Mutating an antibody Fv against an ArsR/SmtB family transcription factor

The target is an ArsR/SmtB family transcription factor from Sphingomonadales: MATALDIFRALADATRLRILALLRTMELSVGELAQVLGQSQPRVSRHVKILVDAGLAERRKEGSWVFVALGVADRTGPVLAALDGWDLDGWKGAQGDHWTAADAARLAAVRAD

The starting Fv, with heavy (HC) and light (LC) chains each numbered sequentially: VH: QVQLVQSGAEVKKPGSSVKVSCKASGGSISNDLVSWVRQAPGQGLEWMGWIIPAVGDSNYAQKFQGRVIITADESSNTAYMELNSLKSEDTAVYYCAKSTDDDSGYNVDDGFDALEIWGQGTMVTVSS VL: DIVLTQTPLSLPVSLGDQASISCRSSQSVKFSDGDTDFHWYLQKPGQSPKLLIYKVSNRASGVPDRFSGSGSGTDFTLKISRVEAEDLGVYFCSQTDLFARFTFGAGTKLELK

Co-folded model of the target and the binder:
């Protein structure tokens, strides 16, 4: 079971916040996350591992594909609610920030293929 | 300080296989990018593939796809590279190399893809 | 596949000279978020390669400030402001793509006149 400190350490990174915001909209493979984020797949895999270990994300196997999803609602719900409730720069429901809009555009481009 | 120690030199016949080990000390390799790079005598560096042991992700250079298998054993803190169907052109020094990451385990370094720590190399000679 | 072309392949110098090594990629190595995974390594005779510069211009730990990297897009340069004896060897440029697939240049041998 992840400690409160483990959760805060997992949240203390801009890329991991971007991943959580993306996962609120849909499940994504590490390769898809890499394309959207503009970061290498190994770096994204490392970030996903940190989120999974904190219970904020989980891996799901569907056939031969592995996707990343939000962790269980009991863990992620309070975290996302706090982030939404603070209404701070760098979060605000993934719609208010410059990088969030760019991520959303790249996500649409990745899924159109 | 993390160190990578590779298995000893090998002489192989064409058509056989080789498995080179890369044991880490002074830190775990589980969360690291571990890559294999070879260098033929008098030649440059050639990337073969990588693994992140704890995640289980790997990727291989197209030239070696189907001939190379990169694995890791987290309990022994060791990565492996197996190259099958050896040819004389595979005569080279084989290096393992890894990225360095934050000791805390929560920081993913800007240089995570760069190969900061290298093993001493393993000479593999393929001769008929 | 990306091809990295280093020039020159051999660079004879006197100690104390300034040295400059160029590396050109066949296509842009810049990620969509502006990141560029372009690196320089030094291999001294009989030794394993050592990381010198990562992400274009960042010196690896223990690398003297006489080494500097620069460039963008397709053209990259490594400079040594004052060559010392321990700087002799073969310099390799490298890049990684979104999947951390490495490409190396052919190398530039820095050697005494």
């Amino acid at each position: 079971m992840a400690t409160a400190l483990d959760i805060f350490r997992a949240l203390a990174d801009a890329t991991r916040l971007r991943i959580l915001a993306l996962l609120r909209t849909m499940e994504l493979s590490v390769g898809e996350l890499a394309q959207v984020l503009g970061q290498s797949q190994p770096r994204v895999s490392r970030h996903v591992k940190i989120l999974v270990d904190a219970g904020l994300a989980e891996r799901r196997k569907e056939g031969s594909w592995v996707f990343v999803a939000l962790g269980v609602a009991d863990r992620t719900g309070p975290v996302l609610a706090a982030l939404d409730g603070w209404d701070l720069d760098g979060w605000k429901g993934a719609q208010g920030d410059h990088w969030t809009a760019a991520d959303a555009a790249r996500l649409a481009a990745v899924r159109a293929d | 300080q993390v160190q990578l120690v590779q298995s000893g030199a090998e002489v192989k016949k064409p058509g056989s296989s080789v498995k080179v080990s890369c044991k880490a000390s002074g830190g775990s390799i589980s969360n690291d990018l571990v890559s294999w790079v070879r260098q033929a005598p008098g030649q440059g560096l050639e990337w073969m593939g990588w693994i992140i042991p704890a995640v289980g992700d790997s990727n291989y250079a197209q030239k070696f796809q189907g001939r190379v298998i990169i694995t890791a054993d987290e309990s022994s803190n060791t990565a492996y590279m197996e190259l099958n169907s050896l040819k004389s052109e595979d005569t080279a020094v084989y290096y393992c190399a890894k990225s360095t990451d934050d000791d805390s385990g929560y920081n993913v370094d800007d240089g995570f893809d760069a190969l900061e720590i290298w093993g001493q190399g393993t000479m593999v000679t393929v001769s008929s | 596949d990306i091809v990295l072309t280093q020039t020159p392949l051999s660079l004879p110098v006197s100690l104390g000279d300034q040295a400059s090594i160029s590396c050109r990629s066949s296509q842009s190595v810049k990620f969509s978020d502006g990141d560029t995974d372009f690196h320089w390594y030094l291999q001294k005779p009989g030794q394993s390669p050592k990381l010198l510069i990562y992400k274009v211009s960042n010196r690896a730990s223990g690398v003297p400030d006489r080494f500097s990297g620069s460039g963008s897009g397709t053209d990259f340069t490594l400079k040594i402001s004052r060559v010392e004896a321990e700087d002799l060897g073969v310099y390799f440029c490298s890049q990684t793509d979104l999947f951390a697939r490495f490409t190396f240049g052919a190398g530039t041998k820095l050697e005494l006149k």

All structures and binding effects here come from computational predictions of the complex, not from measurements.

1. The first step is HC F112→Y in CDR-H3, where the phenylalanine rests against target P42, R43 and R46. Put simply, the binder is predicted to stick about as before, so the starting design stays. The tyrosine only grazes target R46. Elsewhere, LC D37 gains a salt bridge with target R43, while HC D109 nears the like-charged target D13, so gains and losses may cancel.

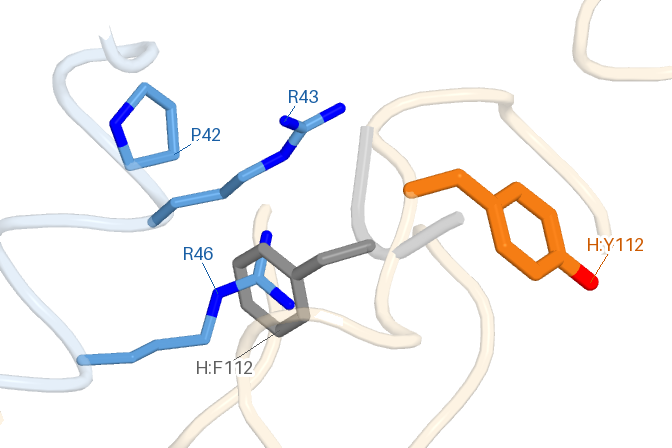
HC F112→Y beside target P42, R43 and R46, with the old side chain gray, the new one orange and target residues blue. Only one of the repeated predictions is pictured each time, with dashes for its possible hydrogen bonds; only those that persist from model to model count as bonds in the text.

2. LC S32→T changes a CDR-L1 serine that brushes target G38 and R106. With this mutation, predicted binding holds steady, and the serine is kept. The threonine skims those residues and target L37, so its extra methyl probably finds little to grip.

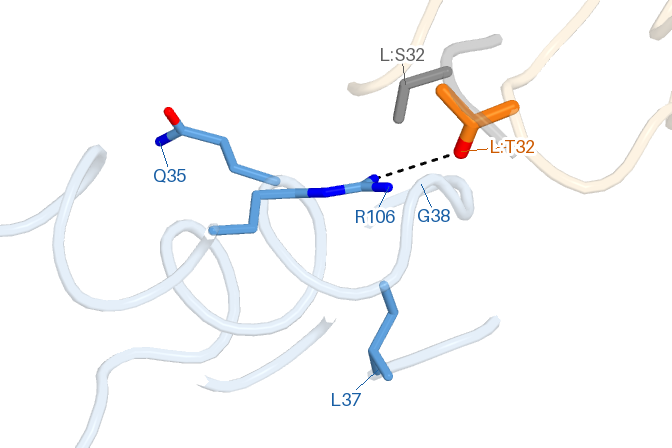
LC S32→T with target Q35, L37, G38 and R106.

3. This step combines HC S104→D, LC D33→N and LC T96→A. LC D33, in CDR-L1, lightly touches target L37, G38 and Q39; the other positions, in CDR-H3 and CDR-L3, make no lasting contact. Following these mutations, the target is expected to be bound better, and all three carry forward. LC N33 lies against target G38 and hydrogen-bonds to its backbone, plausibly because an amide can donate a hydrogen bond where a carboxylate cannot. The other new residues still lack stable contacts, but no mutation is tested alone, so credit is uncertain.

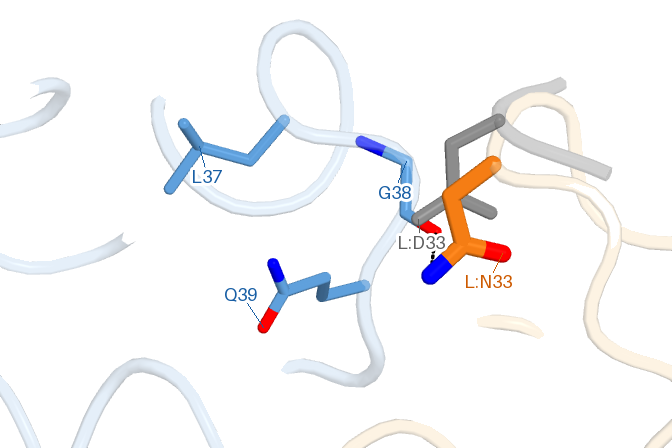
LC D33→N with target L37, G38 and Q39.

4. HC I52→T replaces a CDR-H2 isoleucine that sits against target P42. If it is engineered in, the target is predicted to find a tighter partner, and this becomes the best design so far. The threonine keeps that contact and also touches and hydrogen-bonds to target S45. Nearby, the HC A54 backbone bonds to target R59, and HC V55 and D57 settle against target V66. A smaller side chain with a hydroxyl likely suits the serine opposite and lets the loop sit closer.

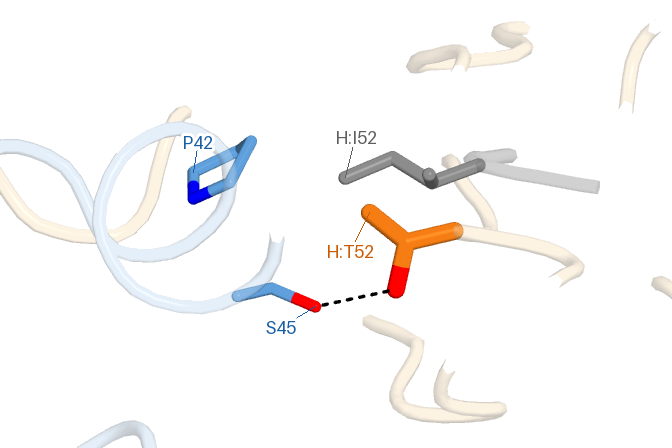
HC I52→T with target P42 and S45.

5. Next come HC G56→P, D109→E and D113→K. The CDR-H2 glycine skims target K61, G63, S64 and V66. In CDR-H3, the D109 backbone bonds to target R43, while D113 bonds to target S40 and forms a salt bridge with that arginine. Introduced together, they are a large setback for modelled binding and are dropped. HC K113 holds no stable contact, the other replacements only graze the target, and HC T52 loses its hold. Lysine may repel the arginine and proline may distort CDR-H2, though their effects cannot be separated.

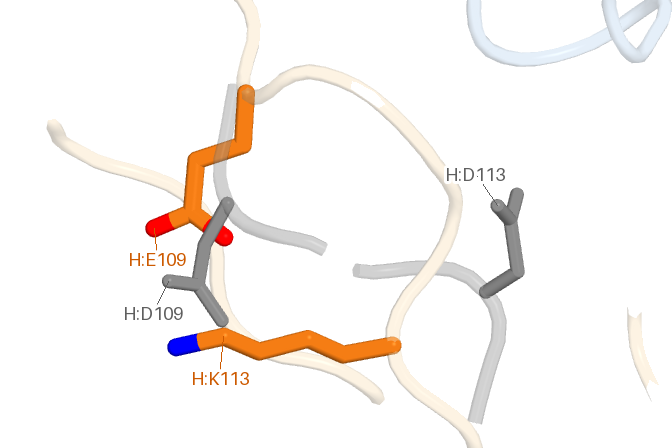
HC D113→K and D109→E, with the old binder laid onto the new pose and no target residue close enough to draw.

6. HC D110→Q is paired with LC L98→H. The CDR-H3 aspartate just reaches target R43; the CDR-L3 leucine covers target G38 and Q39 and bonds backbone to backbone with target Q41. Put simply, the pair is predicted to make the binder stick far less tightly, and it is set aside. Histidine keeps the backbone bond but loses target Q39, and the glutamine makes no lasting contact. HC T52 and Y106 also lose hydrogen bonds to target S45 and D6, respectively. A polar ring may fit less well than leucine, but either mutation could be responsible.

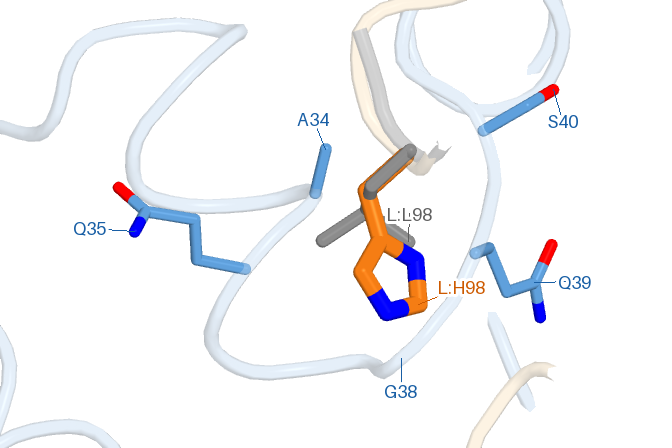
LC L98→H with target A34, Q35, G38, Q39 and S40.

7. HC V55→T alters a CDR-H2 valine that nestles among target K49, R59 and V66, its backbone bonded to the arginine. With this mutation, computed binding weakens sharply, so valine stays. Threonine retains only target V66, while HC W50 and T52 leave target P42 and HC N31 shifts from target R46 to K49. Since the shapes are similar, the likely problem is a hydroxyl where a methyl met nonpolar surface, including the carbon stems of lysine and arginine.

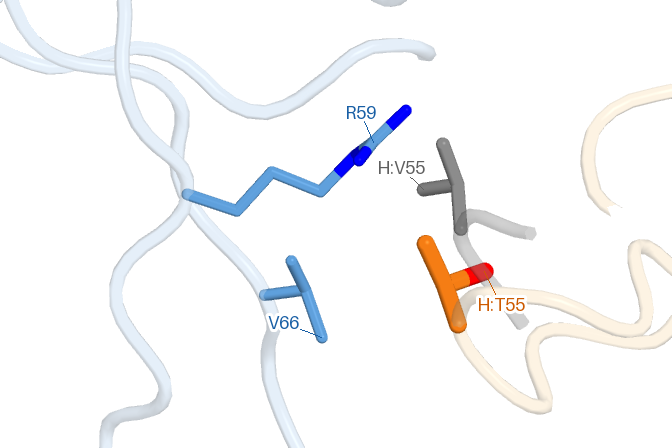
HC V55→T with target R59 and V66, the old binder laid onto the new pose.

8. LC L98→G removes the side chain lying over target G38 and Q39. Following this mutation, the target is expected to be bound far worse than by the best design so far, which stands. The backbone bond to target Q41 survives, but the packing is gone, and LC F99 loses target G31, although LC F31 picks up target Q39. The backbone bond alone appears insufficient, and glycine may also loosen the loop.

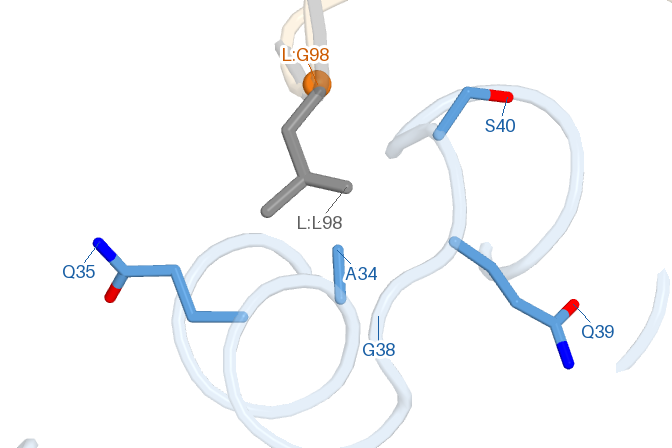
LC L98→G with target A34, Q35, G38, Q39 and S40.

9. This step makes HC G105→Q, HC V108→D and LC F31→Q. In CDR-H3, the glycine's backbone bonds to target R46, and the valine fits against target R43, R46 and H47 with a backbone bond to R43. The CDR-L1 phenylalanine touches target S40. If all three are engineered in, the target is predicted to find a looser partner, so none is kept. HC Q105 preserves its backbone bond, but HC D108 and LC Q31 disengage. Lost hydrophobic packing is a plausible cause: even beside arginines, the aspartate finds no salt bridge.

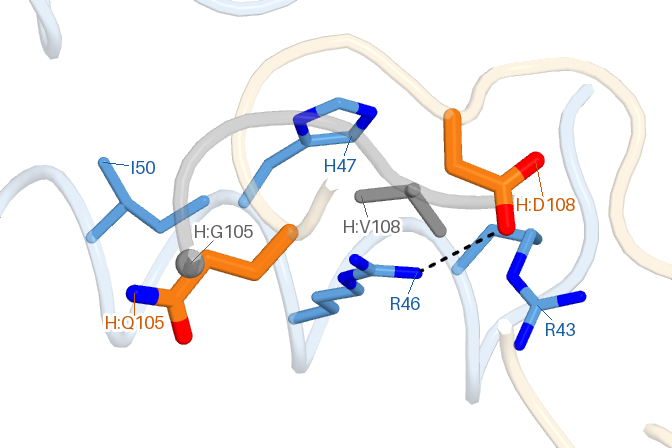
HC V108→D and G105→Q with target R43, R46, H47 and I50.

10. Here HC V55→T comes with HC V108→I and D113→Y. The old residues engage, respectively, target K49, R59 and V66; target R43, R46 and H47; and target S40 and R43. Introduced into this binder, the set is a setback for predicted binding and is discarded. HC T55 bonds to target S45 while HC T52 loses it. The isoleucine keeps the packing without the backbone bond, and the tyrosine covers target P42 and R43, replacing the salt bridge with hydrogen bonds. The loss is smaller than in step 7, so the added mutations may partly compensate.

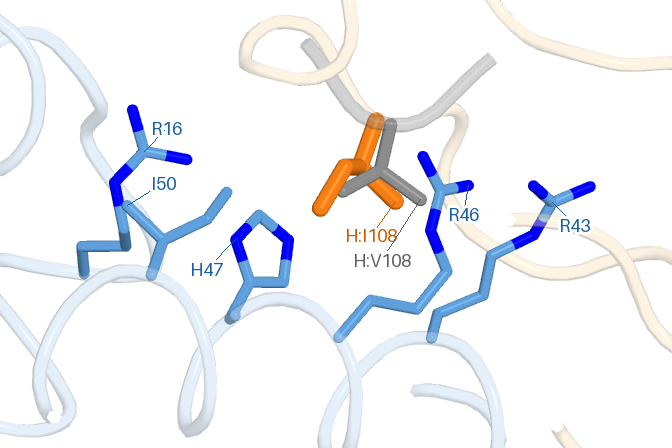
HC V108→I with target R16, R43, R46, H47 and I50.

11. HC L33→I and G56→S change a CDR-H1 leucine resting on target P42 and the glycine that skims the target around G63 and S64. Put simply, the modelled binder sticks much less tightly, and both are dropped. Isoleucine still meets the proline, but serine makes no stable contact, HC T52 loses target S45, and HC V55 loses target K49. Both variants replacing this glycine disturb CDR-H2, suggesting that its backbone freedom matters, though neither isolates it.

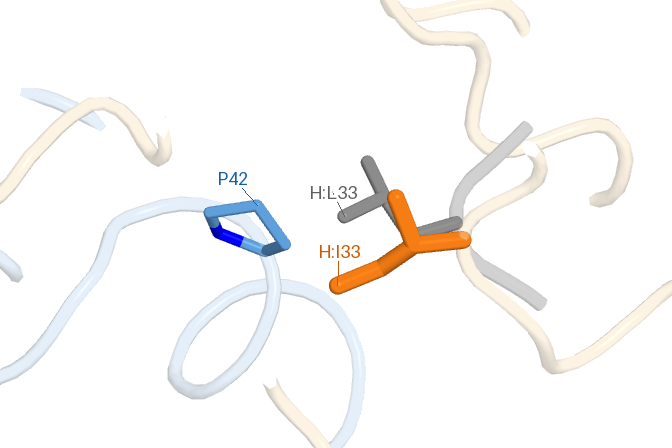
HC L33→I with target P42.

12. HC L33→S accompanies HC S58→T. The leucine touches target P42, and the CDR-H2 serine pairs its backbone with that of target S64. With these mutations, predicted binding weakens greatly, leaving the best design so far unchanged. HC S33 hardly reaches the proline, and HC T58 loses the backbone pairing. HC T52, V55 and D57 also lose contacts, which a new salt bridge from HC D102 to target R46 apparently cannot offset. Thinner packing, a displaced CDR-H2 or both could explain it.

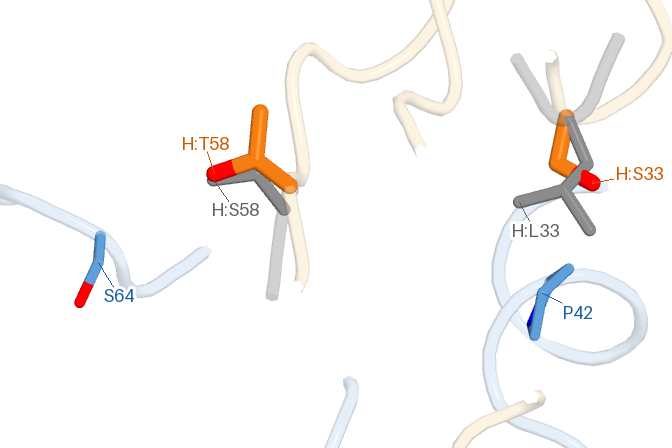
HC L33→S and S58→T with target P42 and S64.

13. This step joins HC D110→P, HC D113→N and LC L98→F. HC D110 grazes target R43, HC D113 engages target S40 and R43, and the leucine covers target G38 and Q39. Following these mutations, the target is expected to be bound much worse, so none carries forward. Asparagine keeps the bond to target S40 but loses the salt bridge, while proline and phenylalanine keep their predecessors' contacts. Elsewhere, HC V108 loses its backbone bond to target R43, and LC N33 no longer packs against target G38. Lost charge, loop strain or crowding could each contribute.

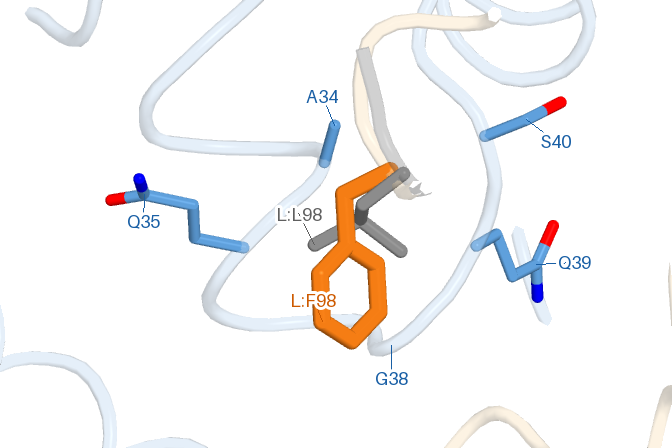
LC L98→F with target A34, Q35, G38, Q39 and S40.

14. HC D109→S is paired with LC L98→I. The aspartate bonds to target R43 through its backbone, and the leucine covers target G38 and Q39. If both are engineered in, the target is predicted to find a tighter partner, and both are kept. The earlier contacts survive, including the backbone bond to target Q41, and isoleucine also reaches target A34. Its branching may fit this surface better, while serine removes a charge that nears target D13 in some variants. Either could account for the gain.

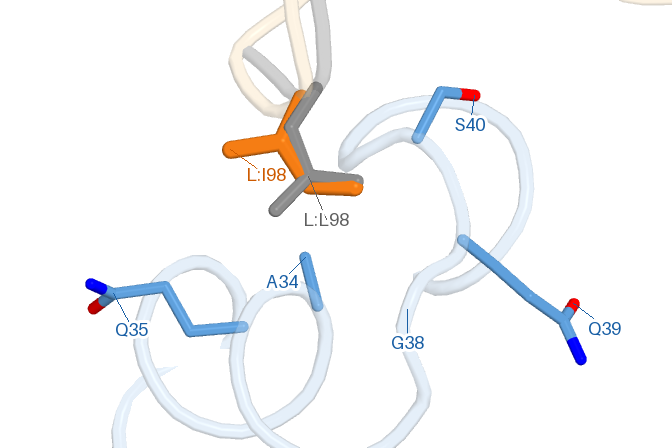
LC L98→I with target A34, Q35, G38, Q39 and S40.

The best design overall comes from step 14 and carries HC I52→T, S104→D and D109→S with LC D33→N, T96→A and L98→I. It is predicted to bind far better than the start, with a confidently modelled interface.

Its sequence: VH: QVQLVQSGAEVKKPGSSVKVSCKASGGSISNDLVSWVRQAPGQGLEWMGWITPAVGDSNYAQKFQGRVIITADESSNTAYMELNSLKSEDTAVYYCAKSTDDDDGYNVSDGFDALEIWGQGTMVTVSS VL: DIVLTQTPLSLPVSLGDQASISCRSSQSVKFSNGDTDFHWYLQKPGQSPKLLIYKVSNRASGVPDRFSGSGSGTDFTLKISRVEAEDLGVYFCSQADIFARFTFGAGTKLELK

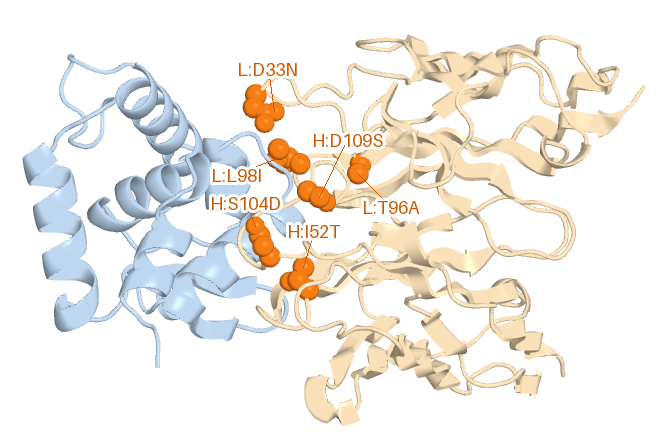
The final complex, with the target pale blue, the binder pale orange and side chains that differ from the start as orange spheres.

The predictions favor hydrophobic cover on the target helix around P42, R43 and R46, supplied by HC L33, W50, V108 and F112, with HC Y106 reaching target D6, R9 and A10. In CDR-H2 they favor a small hydroxyl-bearing residue at HC 52, facing target S45, and nonpolar valine at HC 55, facing target K49, R59 and V66. Around target G38, they favor a branched aliphatic side chain at LC 98 and probably an amide at LC 33.

The clearest things to avoid are threonine at HC 55 and glycine at LC 98, each tested alone. Combined mutations argue more tentatively for keeping HC G56 and S58, retaining aspartate at HC 113 near target S40 and R43, and keeping an acid out of HC 108, however inviting the neighboring arginines look.